Mutations in a minibinder directed at a Streptomyces UTRA domain-containing protein

Target sequence: MSIVEPPAHVRDALALPDDGLAVARKRIRYIDNRPYALADSCFPQQLVAGTLLMEPRDVAAPGGVLASVGLIQTKYRDEIAVRMPTRHEAELLALPAATPVAEHTRTGYDADGNPLRCMVTILPGDRHKILYEVDTD

Starting binder sequence: MRKYFLILQFSLKLKKNSRKRVKISVEGAKVKIDKKVKGGRLFIKVVIYSKRPYTVKIERPEKFKLVIVFYSSS

Computed backbone of the complex, before any changes:
Amino acid sequence: MSIVEPPAHVRDALALPDDGLAVARKRIRYIDNRPYALADSCFPQQLVAGTLLMEPRDVAAPGGVLASVGLIQTKYRDEIAVRMPTRHEAELLALPAATPVAEHTRTGYDADGNPLRCMVTILPGDRHKILYEVDTD
Amino acid sequence: MRKYFLILQFSLKLKKNSRKRVKISVEGAKVKIDKKVKGGRLFIKVVIYSKRPYTVKIERPEKFKLVIVFYSSS
Repeated sequence: MSIVEPPAHVRDALALPDDGLAVARKRIRYIDNRPYALADSCFPQQLVAGTLLMEPRDVAAPGGVLASVGLIQTKYRDEIAVRMPTRHEAELLALPAATPVAEHTRTGYDADGNPLRCMVTILPGDRHKILYEVDTD
Repeated sequence: MRKYFLILQFSLKLKKNSRKRVKISVEGAKVKIDKKVKGGRLFIKVVIYSKRPYTVKIERPEKFKLVIVFYSSS
């Protein structure tokens, strides 16, 4: 869990100013000791400062951590980009050569349309028809 | 070069404007979208295949579960 300058597409999704910071929770998900997905949840720093989200823990459910601080996601936007991985992604996921990934970006909004969280998940393409259930309502 | 398959599945309670409240766009690939009504719910299945990188965007004005199936084949 750390305070970061977010990547450009995350900055845009969270409507952050050019000098805006985010709180990122990065995780590697495993099944049977093999990496299954890379997950990175970003929150606007000002929104979550001084909350339980600053603890070094994984966020499991979309309603749990945000709801614990009174923030309710009611609308989502999903973008899924199928692309080749970066070198770092390939190493973390133990990908064979020339293995594509799906980059899933989910942005959650409150009832007024304010972005609350942007989660980026990297899914490997070499795991045969793997079913990924994502957070939802 | 591998072929990329993406299958997206979700459903929502059927309301008068349910089809208009979910927007799906695909850039860089051909897409097949199947919509079925069963038990008061609208089920949507999006199947995408391409040999090239592509992007899919889903705009969801309501909460619904999203299931992603992603794999490559030769």

All structures and binding effects described here are computed, and none has been measured.

In trial 1, the binder mutations Leu6→Glu + Arg60→Lys are predicted to diminish binding greatly. In the parent sequence, Leu6 packs against target Ile80, while Arg60 lies against target Tyr76 and forms a salt bridge with target Asp78. The variant cannot be placed reliably on the target. A charge beside a nonpolar residue may be costly, but the two mutations cannot be judged separately.

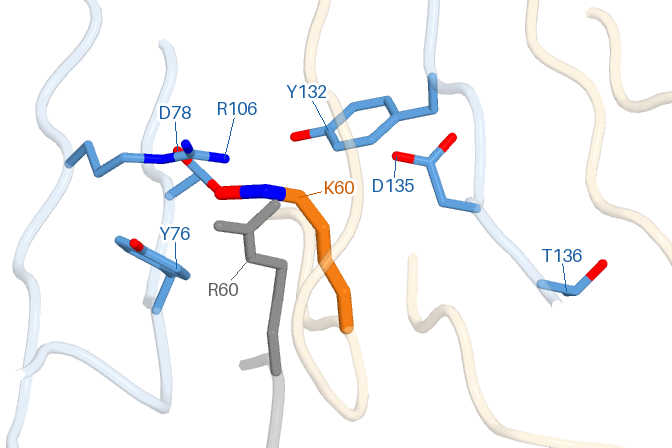
Arg60→Lys near target Tyr76, Asp78 and Arg106, with the old side chain in gray, the new one in orange and target residues in blue. In every panel, a dashed line is a polar contact in that particular model; the text goes by what most predictions agree on, which may be fewer bonds.

Trial 2, Arg60→Tyr, is predicted to be neutral. Tyrosine keeps the backbone hydrogen bond and packing with target Tyr76. It gives up the salt bridge but hydrogen-bonds to target Asp78 and Arg106, removing a close approach of two positive charges. The binder also shifts, bringing its Phe5 against target residues 126 to 128. Gains and losses appear to balance, and Arg60 is retained.

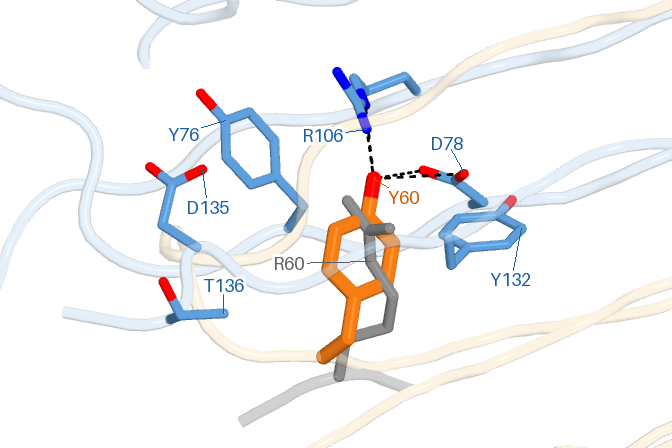
Arg60→Tyr with target Tyr76, Asp78, Arg106 and Tyr132.

With Ile58→Asp in trial 3, predicted binding is weaker. Binder Ile58 pairs through its backbone with target Asp78, and the variant has no dependable bound arrangement. Repulsion between neighboring carboxylates is one possible cause.

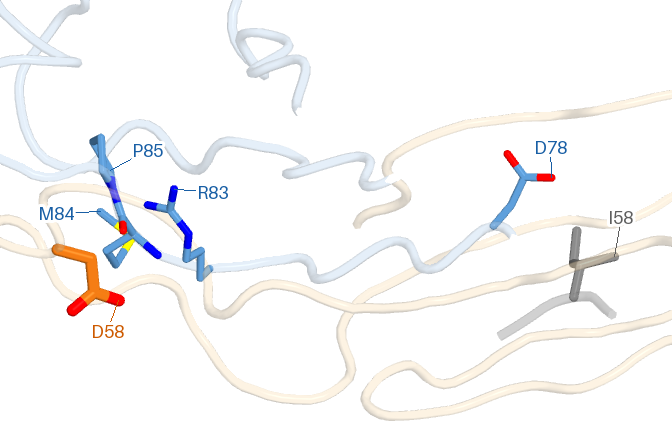
Ile58→Asp near target Asp78, with the variant laid onto the earlier design's pose.

Trial 4 combines Lys63→Arg + Lys65→Ser, and predicted affinity is essentially unchanged. Binder Arg63 still packs against target Tyr76 and reaches Asp135, but lacks the lysine's hydrogen bond to the target Gln73 backbone. Binder Ser65 loses a salt bridge with target Glu133. Neither lysine seems essential, although both stay in the parent sequence.

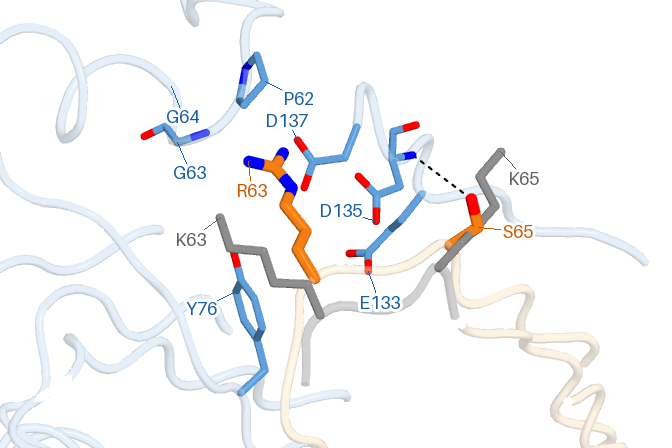
Lys63→Arg + Lys65→Ser with target Tyr76, Glu133, Asp135 and Asp137.

In trial 5, Ile68→Leu is predicted to diminish binding. Binder Ile68 packs against target His104 and makes a backbone hydrogen bond with target Tyr132. Leucine loses both interactions and rests against target Ile80 and Tyr132 instead. Since the two side chains are isomers, shape probably matters here: isoleucine branches next to the backbone, which tends to suit a β-strand.

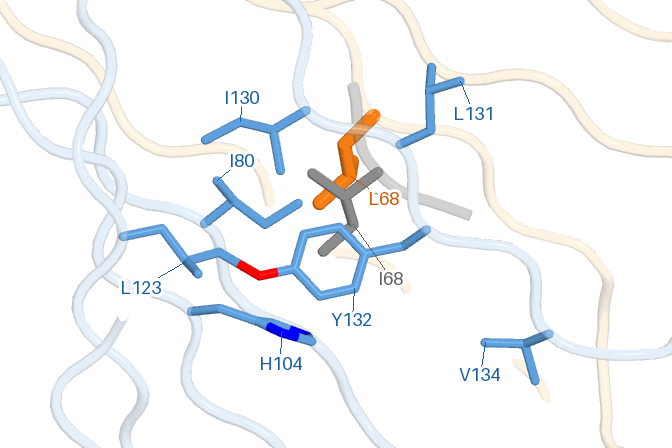
Ile68→Leu among target Ile80, His104, Leu123 and Tyr132.

Trial 6 tests Ile58→Val, and predicted affinity decreases. Valine is uncharged and keeps isoleucine's branching, yet the variant has no well-defined placement on the target. The parent's backbone pairing with target Asp78 does not explain why removing one carbon matters.

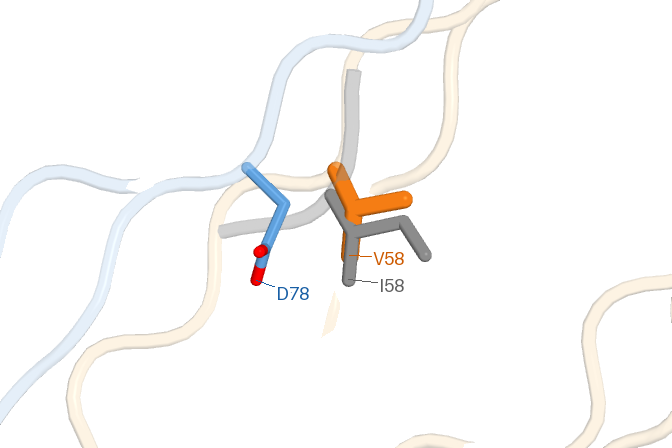
Ile58→Val beside target Asp78.

The Glu62→Ser variant of trial 7 is predicted to bind much more tightly. In this binder loop, glutamate only grazes target Thr74. Serine hydrogen-bonds to the backbone of target Gln73 and Thr74, pairs its own backbone with Thr74, and packs against Thr74 and Tyr76. A short side chain that donates a hydrogen bond probably lets the loop settle close to the end of the target strand. Binder Lys63 loses some packing, including that with target Tyr76. This variant becomes the parent sequence.

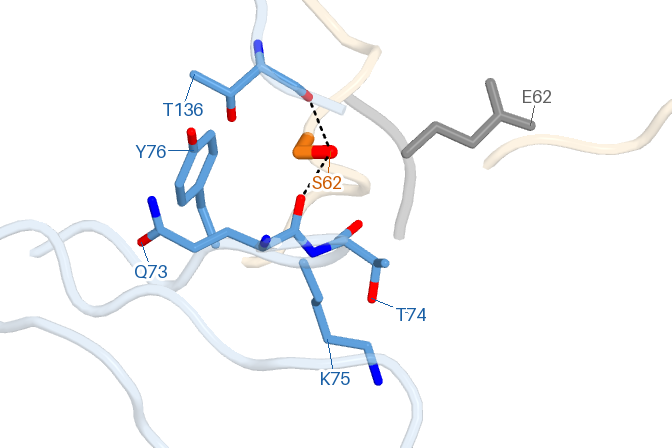
Glu62→Ser with target Gln73, Thr74 and Tyr76, the old binder laid onto the new pose.

In trial 8, Val67→Glu leaves predicted binding about the same. Binder Val67 packs against target Leu131, whereas glutamate lies against target Tyr132. Tolerance of a charge suggests that this position is not tightly buried. The mutation is not carried forward.

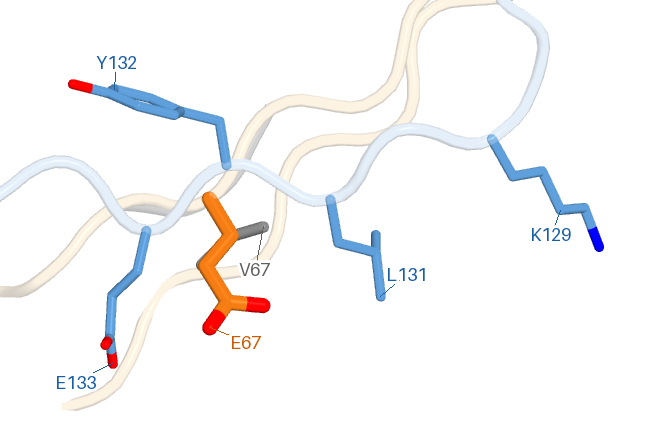
Val67→Glu near target Lys129, Leu131, Tyr132 and Glu133.

Trial 9 introduces Lys65→Arg + Leu66→Ile, and predicted binding is much weaker. Both binder positions make only marginal contact around target Glu133, before and after mutation. Elsewhere, binder Glu59 loses its salt bridge with target Arg77, and binder Lys57 approaches that same positive residue. These less favorable charge pairings may contribute, but neither mutation can be singled out.

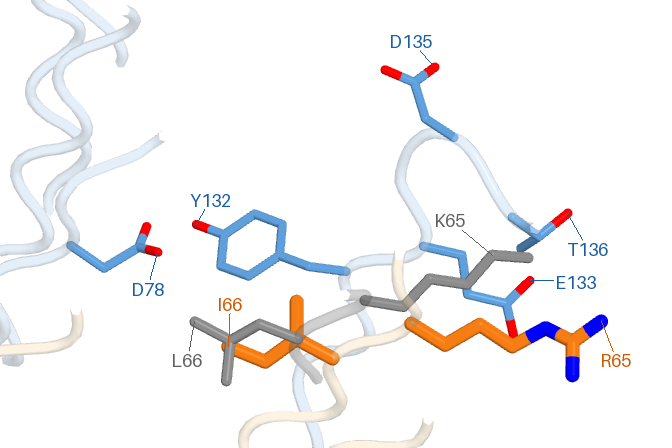
Lys65→Arg + Leu66→Ile with target Asp78, Tyr132, Glu133 and Asp135.

In trial 10, Ser62→Gln is predicted to be strongly deleterious. The serine's hydrogen bonds to target Gln73 and Thr74 disappear, and glutamine merely brushes target Thr74 and Tyr76, much as the original glutamate did with Thr74. Because glutamine is uncharged, side-chain length seems to matter here, and removing a negative charge is not enough.

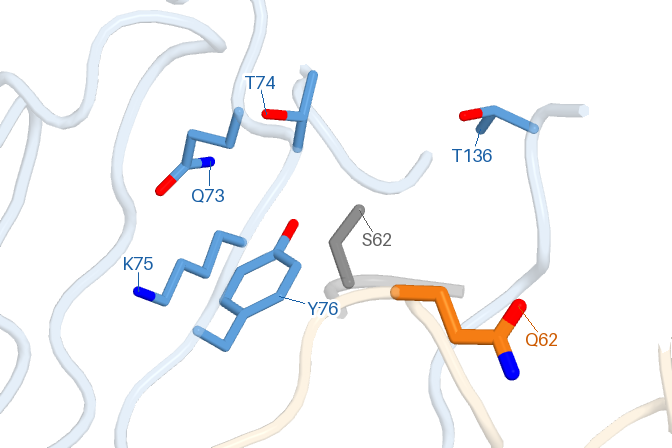
Ser62→Gln with target Gln73, Thr74, Lys75 and Tyr76.

The trial 11 variant, Lys65→Tyr + Ile68→Met, is predicted to bind more weakly. Binder position 65 remains peripheral, while Met68 loses the isoleucine's packing against target His104 and Tyr132. The salt bridge from binder Glu59 to target Arg77 also breaks, although binder Arg41 gains one with target Asp135. The result fits a preference for isoleucine at 68 without isolating it.

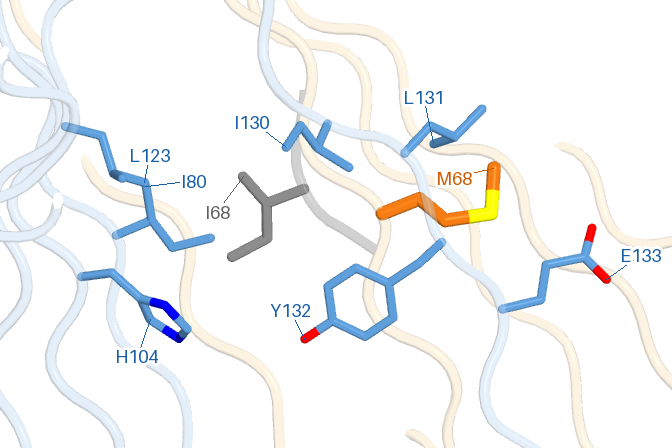
Ile68→Met among target Ile80, His104, Leu131 and Tyr132.

In trial 12, Ile58→Thr + Lys65→Arg is predicted to boost binding. Binder Thr58 keeps the backbone pairing with target Asp78 and replaces nonpolar packing against that residue with a hydrogen bond. Threonine is branched like valine but offers a hydroxyl to the carboxylate, which may explain why the two fare differently. Binder Arg65 has little target contact, while binder Leu8 and Ile68 gain packing against target Ile80 and Leu123, respectively. Neither mutation is tested alone, so the gain belongs to the pair, and both enter the parent sequence.

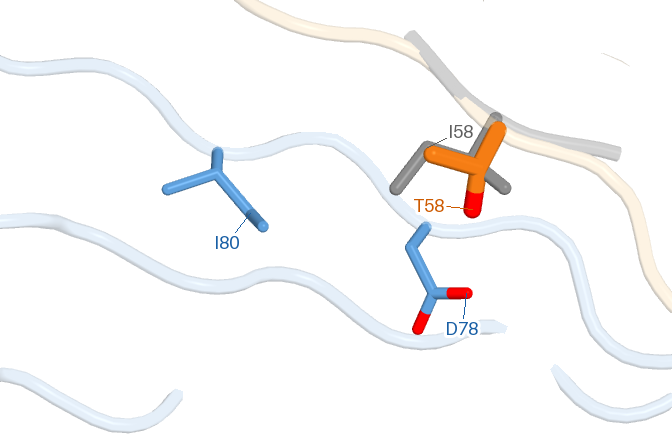
Ile58→Thr with target Asp78 and Ile80.

With Leu66→Thr + Ile68→Leu in trial 13, predicted affinity decreases sharply. Binder position 66 stays in only light contact. Leu68 leaves target His104 and Leu123 for Ile80 and Ile130, pairing its backbone with the latter, and binder Phe70 loses its packing against target Pro100. This suggests that the binder strand slips along the target. Leucine at 68 is already unfavorable alone in trial 5, and the share due to Thr66 is unknown.

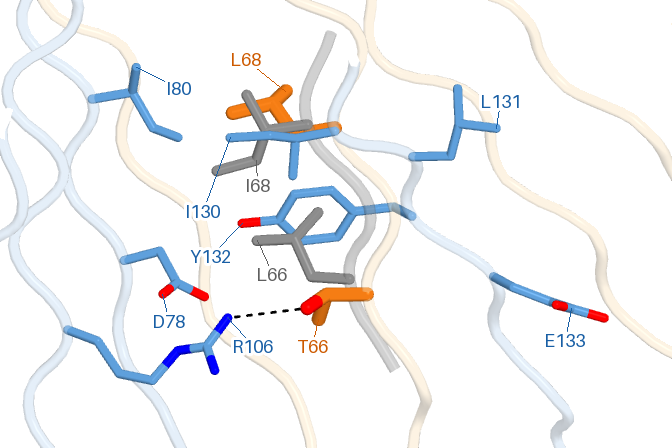
Leu66→Thr + Ile68→Leu with target Ile80, Arg106, Ile130 and Leu131.

Trial 14, Thr55→Trp + Arg65→Asn, is predicted to diminish binding substantially. Binder Thr55 packs against target Glu79 and Ala81, whereas Arg65 is at the fringe of the interface. No reliable complex emerges for the variant. A bulky indole might disturb the paired strands, but an effect of Asn65 cannot be excluded.

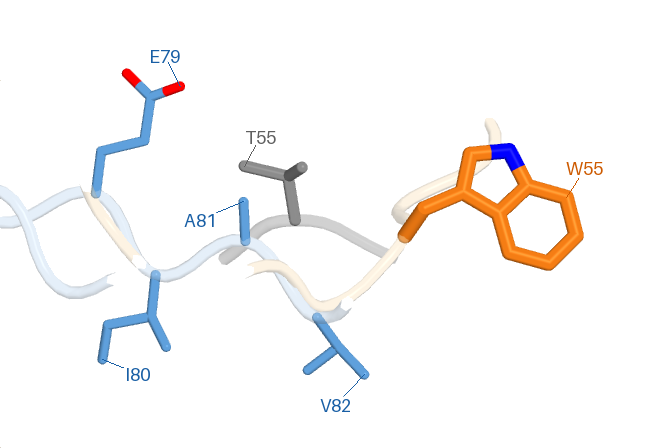
Thr55→Trp near target Glu79 and Ala81, with the variant laid onto the earlier design's pose.

In trial 15, the Leu6→Phe + Val67→Leu variant is predicted to bind far more weakly. Binder Leu6 packs against target Ile80 and Val82, but phenylalanine holds no consistent contact, and the binder moves on the target. Position 67 touches only lightly in either form. Its earlier tolerance of glutamate points tentatively to a poor fit of the ring at position 6.

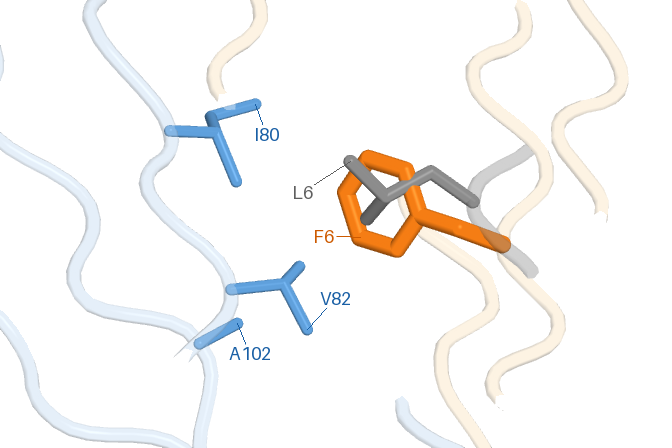
Leu6→Phe with target Ile80, Val82 and Ala102.

Trial 16 pairs Glu59→Leu + Ser62→Asp, which is predicted to be highly deleterious. Binder Glu59 forms salt bridges with target Lys75 and Arg77, whereas leucine only packs against Arg77. Binder Asp62 loses the serine's hydrogen bonds to target Gln73 and Thr74. Although short, aspartate cannot normally donate a side-chain hydrogen bond to a backbone carbonyl. Either loss could account for the result.

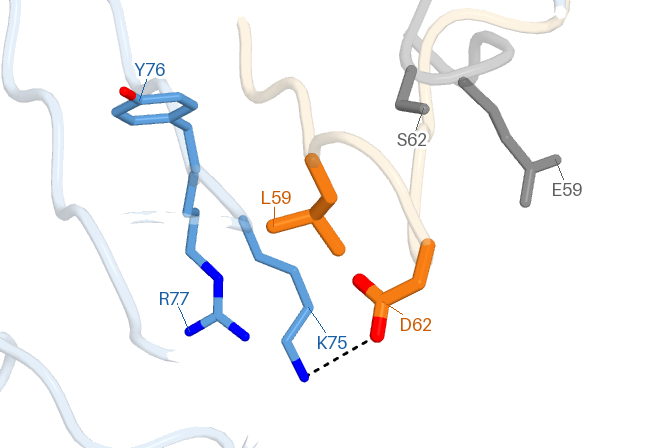
Glu59→Leu + Ser62→Asp with target Lys75, Tyr76 and Arg77, the old binder laid onto the new pose.

For Ser50→Gly in trial 17, predicted binding is much weaker. Neither residue has a persistent contact with the target, yet the binder adopts a different pose. Direct contacts do not explain this. Glycine's flexibility may unsettle the binder strand that holds it.

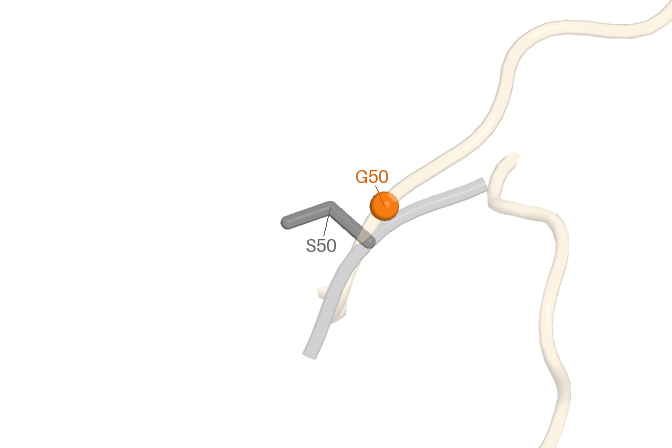
Ser50→Gly, with the old binder laid onto the new pose and no target residue close enough to be drawn.

The best design is that of trial 12, carrying Ile58→Thr + Glu62→Ser + Lys65→Arg. It is predicted to bind much more tightly than the starting binder, and its interface is modelled with confidence.

Final binder sequence: MRKYFLILQFSLKLKKNSRKRVKISVEGAKVKIDKKVKGGRLFIKVVIYSKRPYTVKTERPSKFRLVIVFYSSS

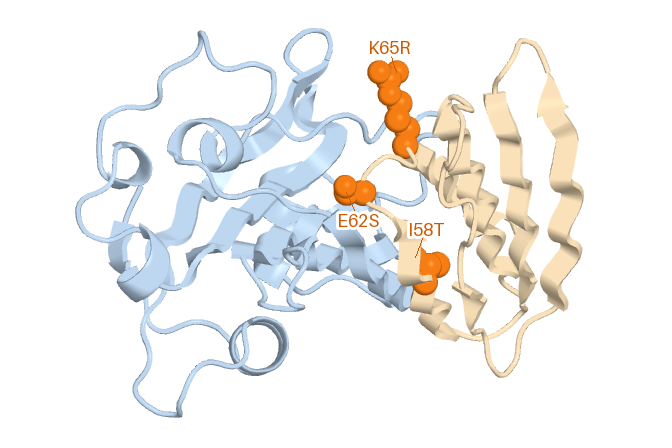
The whole final complex, with the target in pale blue, the binder in pale orange and side chains that differ from the start as orange spheres.

The predictions favor a binder that pairs a strand with target residues 74 to 82, through backbone hydrogen bonds from binder Tyr54, Val56, Thr58, Arg60 and Ser62. Short hydroxyl side chains suit the polar end of this strand. Serine at binder position 62, facing target Gln73 and Thr74, has the clearest support, while threonine at 58, facing target Asp78, is supported only together with Arg65. Binder Glu59 complements target Lys75 and Arg77, and position 60 accepts arginine or tyrosine against target Tyr76 and Asp78.

The rest of the modelled interface is largely nonpolar. Binder Leu6 and Leu8 cover target Ile80, and binder Ile68 fits against target His104 and Leu123. Binder Tyr4 and Phe70 pack on target Val82 and Pro100, and binder Ser72 pairs with the target Gly125 backbone, although these residues are never varied. Binder positions 63, 65 and 67 tolerate some substitutions.

The predictions disfavor glutamate or glutamine at binder position 62, aspartate or valine at 58, leucine at 68 and glycine at 50. Glutamate or phenylalanine at 6, tryptophan at 55, leucine at 59, aspartate at 62, isoleucine or threonine at 66 and methionine at 68 also warrant caution, although each is tested only alongside another mutation.